# Design review of a minibinder against ribosomal protein S18-alanine N-acetyltransferase

A tryptophan on a beta strand marked this site on ribosomal protein S18-alanine N-acetyltransferase from Cyanobacteriota, in a surface mixing nonpolar and charged side chains. A 65-residue minibinder met it mainly through its first and fourth helices. The structures and binding effects described here, however plausible, were computed rather than measured.

Target: MADVPALVELDRRSLGGLWSAAGYCREIDSPNSCLRVLNHRSQADRLEPSTATIEAIDRLGLGCYWAILDEAHITVLGIDPRYQRRGLGRWLLIQLLEEACQRGLTRATLEVRPSNPVALHLYQSFGFEVLGHRKRYYPDGEDALILWQNSLKTTTFQENLSHRRTAAAAQLAQQGWQIVGQKDVANRT

Starting binder: SKKLKAFLEIIAERIDALDVSKKEQKEYKKQIKEAKSPEEKAELVEEFFPDGEGQLYIFLIFRYY

Predicted complex (target, then binder):
Amino acid sequence: MADVPALVELDRRSLGGLWSAAGYCREIDSPNSCLRVLNHRSQADRLEPSTATIEAIDRLGLGCYWAILDEAHITVLGIDPRYQRRGLGRWLLIQLLEEACQRGLTRATLEVRPSNPVALHLYQSFGFEVLGHRKRYYPDGEDALILWQNSLKTTTFQENLSHRRTAAAAQLAQQGWQIVGQKDVANRT
Amino acid sequence: SKKLKAFLEIIAERIDALDVSKKEQKEYKKQIKEAKSPEEKAELVEEFFPDGEGQLYIFLIFRYY
């Protein structure tokens, strides 16, 4: 079970304080939401097992989409600043897109800042295309680019996504990461 | 539009999770349904969901309207 206060703190560090505790409770309970949290366990193996305290769990990132008709609208994809640029955002995106495919959704969409070329390139590498924009979408007045991936149901996309999952897992393992994150809480209902 | 209608139904489900009376939940859903413009719906959503969650709902209203 996700610890909601920890999610709020991660949100503050990663997204600038987008959602409240009540907002996260609604996301966890909502059937139209897919919420994924990336966890990192502290190295407790240096403690004797019989005297070990409860392992500290760091929340490294979170991702969420809303299912609206046949679309996955990715609303959040954020990684703790201390762990950015290590492939964790790519891993979360894969988790969201795989769940969207399993849910039978046909396309995905999101908004990104033009001033964030890392995120833009990440999405484009998954076949998202810039197909629109919104003026002054962000609080500081920056426009948003509107991206679409329209091919979630194609076998080509799904096979490519499977290959990307395998490569991403190998790359994270090479960096010493263990993938221990679990399925979203939203699908319990 | 179909997307807007589907999205407004999601907002209605989120209203059912607000910590207010069931009478208030029904009234909020009625107000949003009867509002005639995206601006009016957005003002109601901002009132009912005053954090960043509400801002996302507002952006999607305008995107689908």
């Amino acid at each position: 079970m996700a610890d909601v206060p920890a999610l709020v703190e991660l949100d503050r560090r990663s997204l600038g304080g987008l959602w409240s505790a009540a907002g996260y409770c609604r996301e966890i309970d909502s059937p139209n939401s897919c919420l994924r949290v990336l966890n990192h366990r502290s190295q407790a193996d240096r403690l004797e097992p019989s005297t070990a305290t409860i392992e500290a769990i760091d929340r490294l990132g979170l991702g969420c989409y809303w299912a609206i008709l046949d679309e996955a609208h990715i609303t959040v994809l954020g990684i703790d600043p201390r762990y950015q640029r290590r492939g964790l955002g790519r891993w979360l995106l894969i988790q969201l897109l795989e769940e969207a495919c399993q849910r039978g959704l046909t396309r995905a969409t999101l908004e990104v800042r033009p001033s964030n070329p890392v995120a833009l390139h990440l999405y484009q590498s998954f076949g998202f295309e810039v197909l629109g924009h919104r003026k002054r979408y962000y609080p500081d007045g920056e426009d948003a680019l509107i991206l679409w991936q329209n091919s979630l149901k194609t076998t080509t996309f799904q096979e490519n996504l499977s290959h990307r999952r395998t490569a991403a897992a190998a790359q994270l393992a090479q960096q010493g990461w263990q993938i221990v994150g679990q399925k979203d809480v939203a699908n319990r209902t | 539009s179909k997307k807007l209608k589907a999205f407004l139904e999601i907002i209605a489900e989120r209203i059912d999770a607000l910590d207010v009376s069931k009478k208030e939940q029904k009234e909020y859903k009625k107000q949003i349904k009867e509002a005639k413009s995206p601006e009016e719906k957005a003002e109601l959503v901002e009132e009912f969901f005053p954090d960043g969650e509400g801002q996302l709902y507002i952006f999607l209203i305008f995107r689908y309207y």

Each variant was built on and compared with the template, meaning the best design up to that point.

## I10F

I10F was predicted to make the binder neither tighter nor looser. The ring kept isoleucine's contact with target Asn32 and also reached Trp66, but binder Arg14 lost its hydrogen bonds to target Ser30 and Asn32. Gain and loss may have cancelled, and the template stayed.

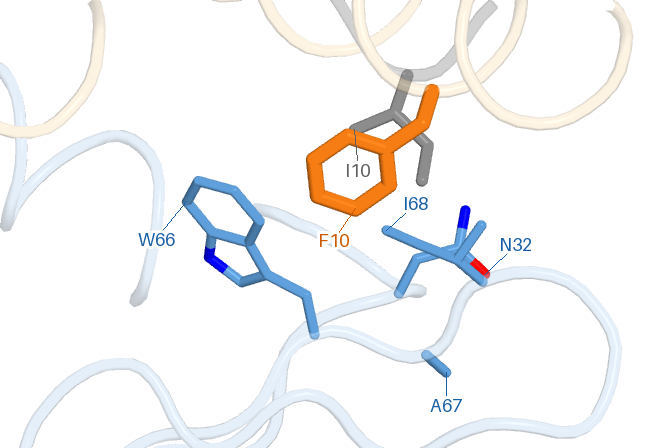
I10F with target Asn32, Trp66 and Ile68, showing the old side chain in gray, the new in orange and target residues in blue. Each close-up shows one of several predicted models, with close polar atoms joined by dashes; the text counts only contacts that most of the models share.

## A6Y, Y57K and Y64F

Modelled together, A6Y, Y57K and Y64F appeared to impair binding severely. The original residues had rested against target Leu69, Trp66 and Ile68, respectively, with binder Tyr64 also hydrogen-bonding to target His73. The variant could not be placed reliably, so no single change could be blamed.

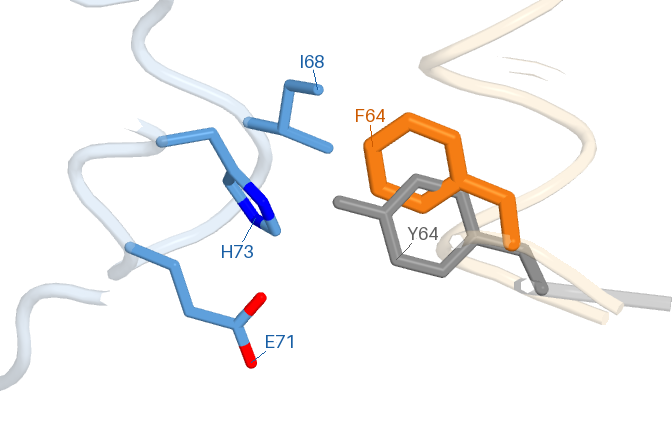
Y64F with target Ile68, Glu71 and His73.

## L56Q

For L56Q, binding was expected to rise. Leucine had made only packing contacts with target Trp19, Trp66 and Thr75, whereas glutamine hydrogen-bonded to Trp19 and the Thr75 backbone. Its amide probably satisfied polar groups that a hydrocarbon could not. This variant became the template.

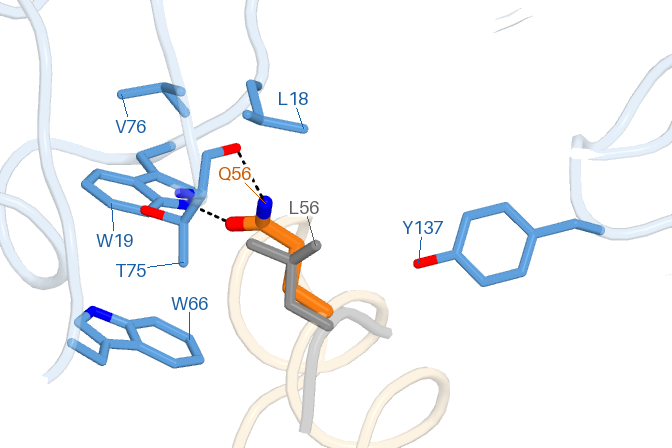
L56Q among target Trp19, Trp66 and Thr75.

## Q56K

The Q56K variant bound the target less well in the prediction. Lysine formed a salt bridge with target Glu111 but gave up the hydrogen bonds to Trp19 and Thr75. The ion pair may not have repaid that loss and the cost of drawing a charge out of water.

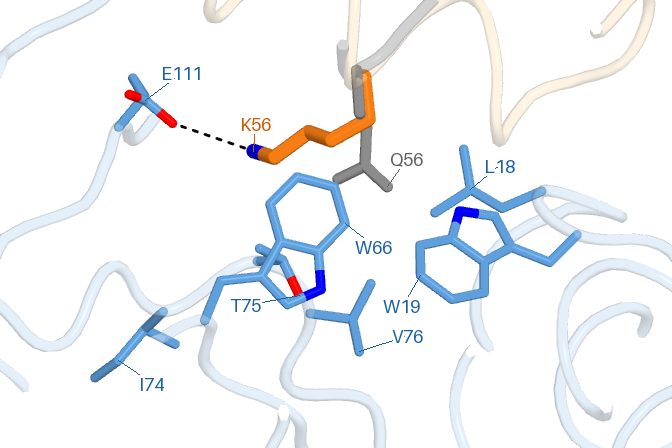
Q56K with target Trp19, Thr75 and Glu111.

## F49M

Versus the template, F49M was computed to bind worse. The phenylalanine, in a binder loop, had lain against target Arg26, while methionine found no lasting partner. An aromatic face suits arginine's flat, charged group, which may explain the preference.

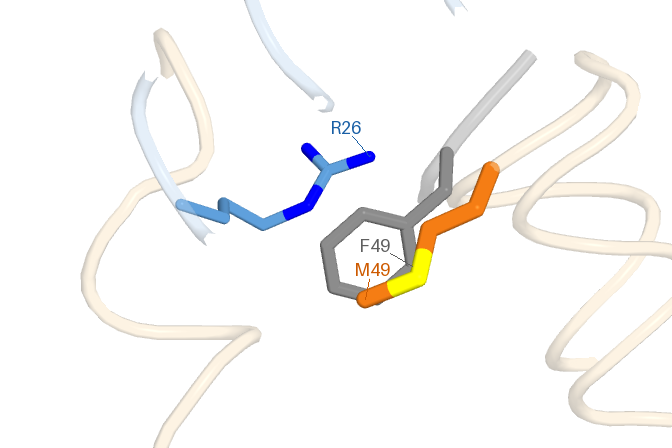
F49M beside target Arg26.

## Y57M and L60I

Following Y57M and L60I, predicted binding was enhanced. On the binder's fourth helix, Met57 kept tyrosine's contact with target Trp66, while Ile60 added target Ile68 to leucine's contacts with Trp66 and His73. Binder Arg14 and Glu53 also settled against Trp66, suggesting a closer fit around that ring. Both changes entered the template, with neither credited alone.

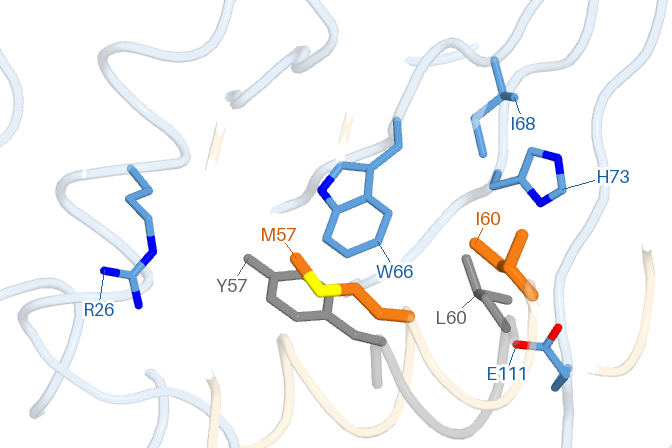
Y57M and L60I with target Trp66, Ile68 and His73.

## I10T, D51E and R63L

I10T, D51E and R63L were predicted to make a much looser binder. Threonine only grazed target Asn32 and Ile68, where isoleucine had packed, and glutamate lost aspartate's hydrogen bonds to target Ser20. Leucine touched target Ile146 but could not replace arginine's polar links to Thr109 and Glu111. The damage could not be apportioned.

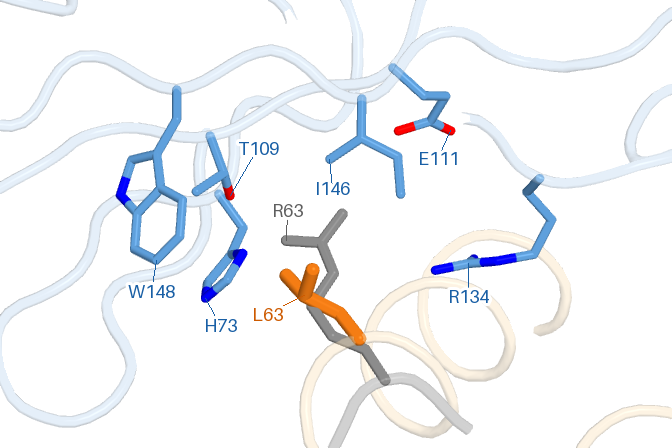
R63L with target Thr109, Glu111 and Ile146.

## F7Y, Q56N and F59R

When F7Y, Q56N and F59R were modelled, binding appeared to weaken. Binder Tyr7 and Asn56 kept their predecessors' packing partners. Arginine gained a salt bridge to target Glu111 and stayed against Tyr137, but lost phenylalanine's contacts with Arg134 and Ile146. Broad packing may have been worth more than the new charge pair.

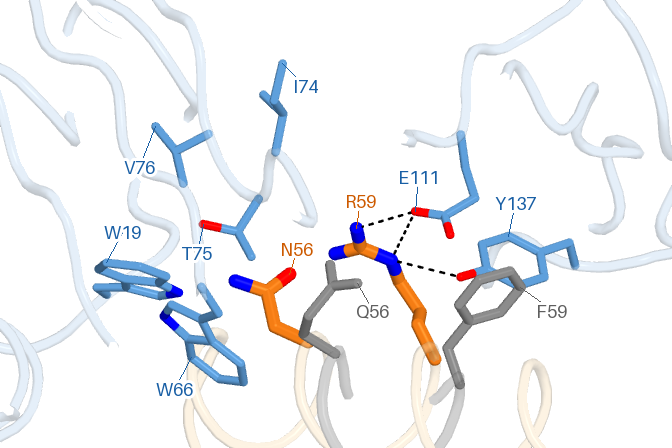
F59R and Q56N with target Trp66, Thr75, Glu111 and Tyr137.

## F7L and I60L

For F7L with I60L, binding was expected to hold. Binder Leu7 scarcely reached target Trp66 and Ile68, which phenylalanine had covered, and binder Leu60 lost isoleucine's contact with Ile68. The contacts did not explain why this thinner packing was tolerated. The template was retained.

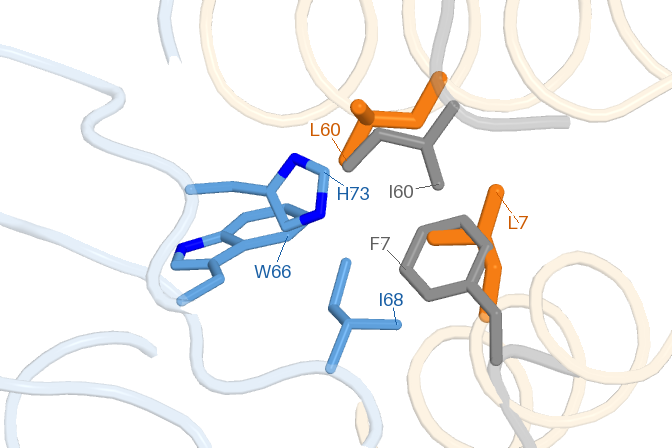
F7L and I60L near target Trp66, Ile68 and His73.

## A17D, F59W and Y64M

The variant carrying A17D, F59W and Y64M was computed to bind less well. Aspartate added a salt bridge to target Arg26, where alanine had only packed. However, tryptophan retained just target Tyr137 among phenylalanine's partners, and methionine lost tyrosine's hydrogen bonds to target Glu71 and His73. Those losses plausibly outweighed the gain.

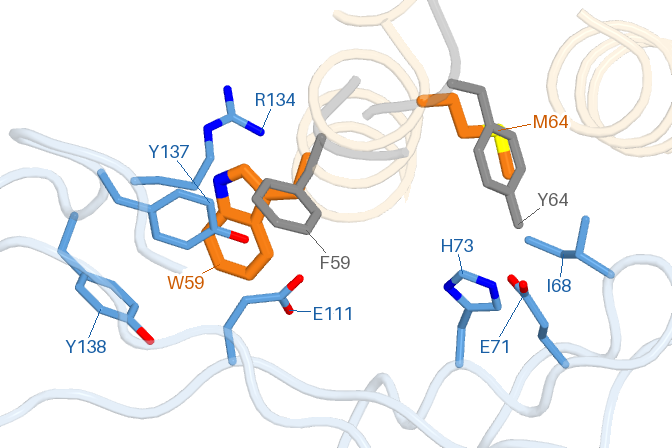
F59W and Y64M with target Ile68, Glu71, His73 and Tyr137.

## K3R

Versus the template, K3R was predicted to bind about equally well. Arginine reproduced lysine's packing against target Leu69 and its salt bridge with Glu71, though it came near the like-charged Arg107. Either base seemed to serve at this end of the first helix, and lysine stayed.

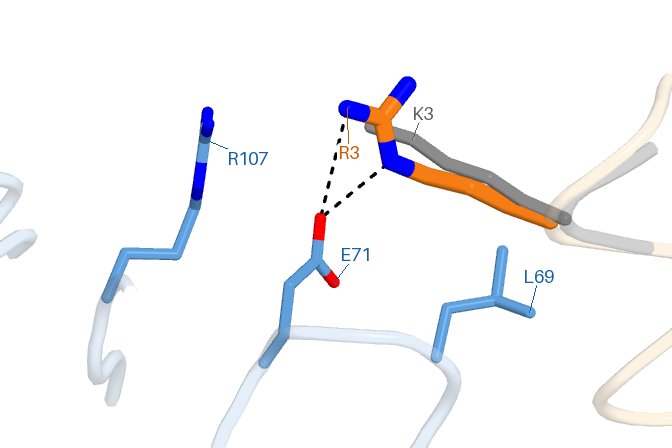
K3R with target Leu69, Glu71 and Arg107.

## D51L, Q56L and R63P

Following D51L, Q56L and R63P, predicted binding was greatly reduced, and no dependable arrangement of the complex emerged. The changes removed polar side chains facing target Ser20, Thr75 and Glu111, respectively. Proline, lacking a backbone amide hydrogen, may also have disturbed the binder's fourth helix.

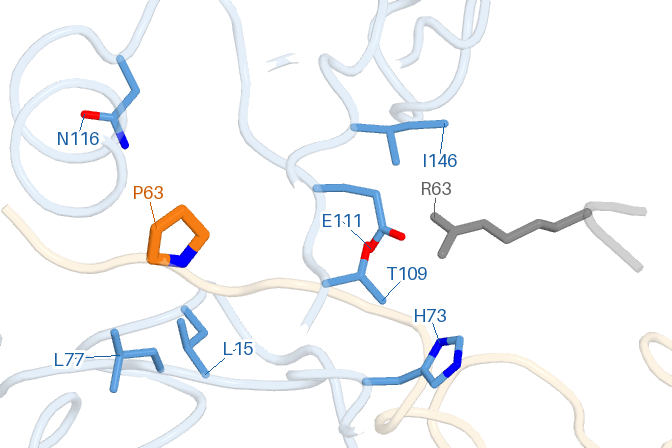
R63P laid onto the template's pose, with target His73, Thr109 and Glu111.

## R14A

R14A was predicted to make the binder looser. From the first helix, arginine had formed a salt bridge with target Glu27, hydrogen-bonded to Asn32 and leaned on Trp66. Alanine merely brushed target Arg26, so both reach and charge probably mattered.

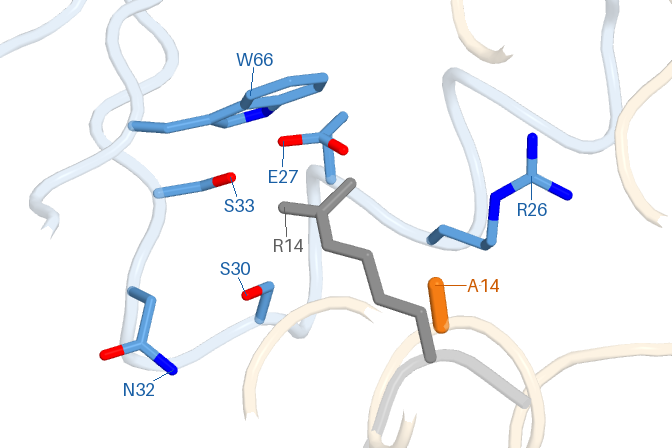
R14A with target Arg26, Glu27, Asn32 and Trp66.

## R63K

As modelled, R63K appeared to leave binding essentially unaffected. Lysine preserved the hydrogen bond to target Thr109 and the salt bridge with Glu111. Arginine's contact with target Trp148 disappeared at little apparent cost. The change was not adopted.

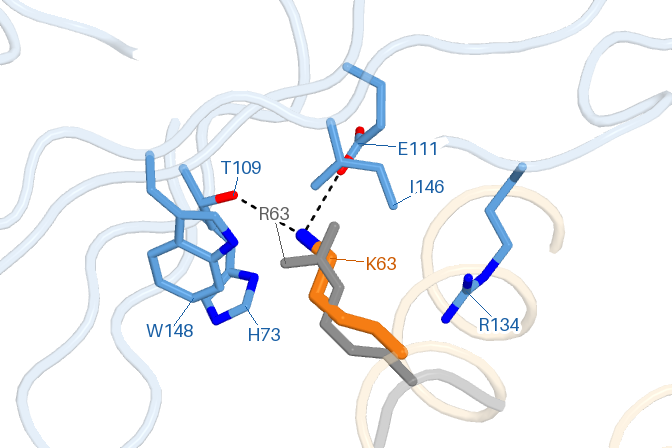
R63K with target Thr109, Glu111 and Trp148.

## K2T, D51E and Y64F

For K2T, D51E and Y64F, binding was expected to fall. Binder position 2 hardly met target Leu69 in either form. Glutamate, perhaps too long for this loop position, again lost aspartate's hydrogen bonds to target Ser20. Phenylalanine kept tyrosine's packing but lacked the hydroxyl for bonding to target Glu71 and His73. Either loss could have been responsible.

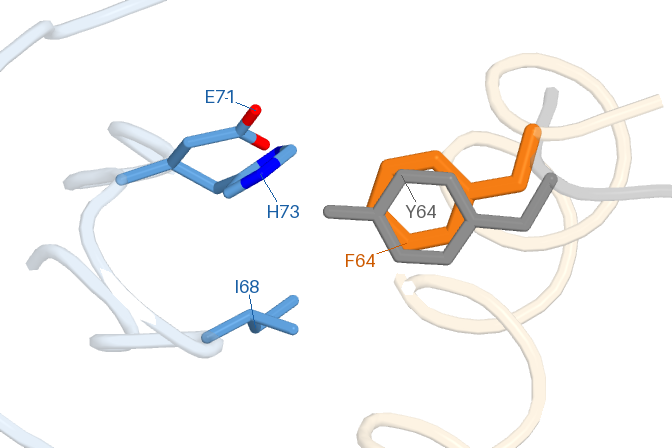
Y64F beside target Ile68, Glu71 and His73.

## I10F, S37T and E53Q

The variant with I10F, S37T and E53Q bound better in the prediction and became the template. Glutamine traded glutamate's salt bridge with target Arg26 for hydrogen bonds to Arg26, Glu27 and the Gly23 backbone, while binder Asp51 took over the bridge. Phenylalanine added contact with target Trp66, and binder position 37 remained off the interface.

An amide can donate hydrogen bonds where a carboxylate cannot, and I10F had been neutral on an earlier template. E53Q was therefore a plausible contributor, but it was never tested alone.

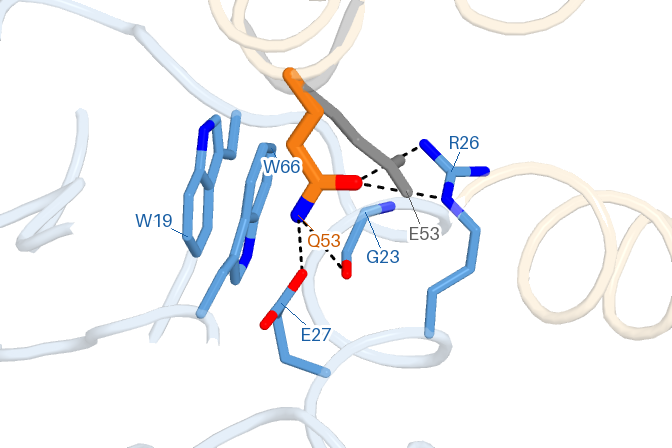
E53Q with target Gly23, Arg26 and Glu27.

## R63Q

Versus the template, R63Q was computed to bind about as well. Glutamine lost arginine's hydrogen bond to target His73 and salt bridge with Glu111, only skimming Arg134, Ile146 and Trp148. Those polar links apparently contributed little on balance. Arginine was retained.

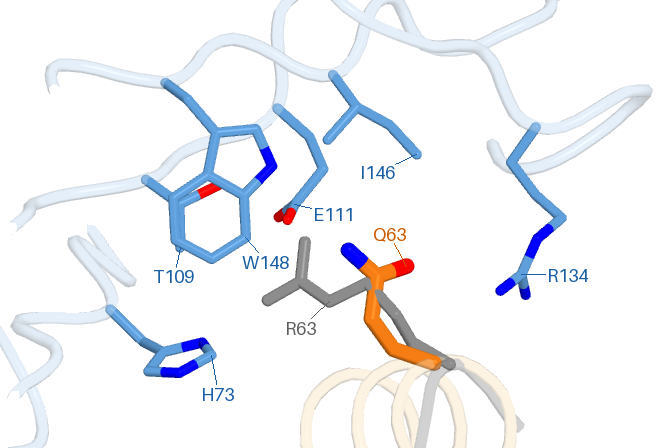
R63Q with target His73, Glu111 and Arg134.

## The final design and the target's preferences

The best design carried I10F, S37T, E53Q, L56Q, Y57M and L60I. It was predicted to bind far better than the start, with a confidently modelled interface.

Final binder: SKKLKAFLEFIAERIDALDVSKKEQKEYKKQIKEAKTPEEKAELVEEFFPDGQGQQMIFIIFRYY

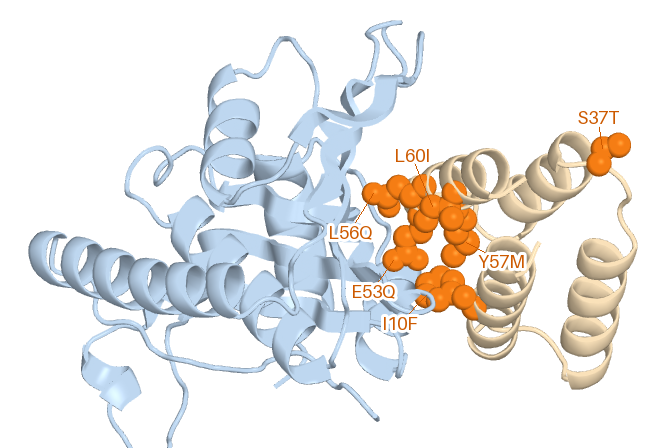
The whole final complex, with the target pale blue, the binder pale orange and side chains that differ from the start as orange spheres.

The predictions favored nonpolar packing over target Trp66 and Ile68, supplied by binder Phe7, Phe10, Met57 and Ile60, alongside neutral hydrogen-bonding amides at positions 53 and 56. Single changes gave the clearest support for binder Gln56 over leucine or lysine, an aromatic ring at 49 against target Arg26, and a long, positive side chain at 14 reaching target Glu27.

Combined changes suggested, less firmly, keeping the binder's short Asp51 for target Ser20, its Phe59 for broad packing around target Tyr137, and its Tyr64 hydroxyl for target Glu71 and His73. Binder position 3 accepted lysine or arginine, and 63 accepted either of these or glutamine.

The predictions argued against stripping several polar contacts at once, with leucine or proline at binder position 63 suspect though untested alone. They also disfavored new salt bridges that came at the expense of existing hydrogen bonds or packing.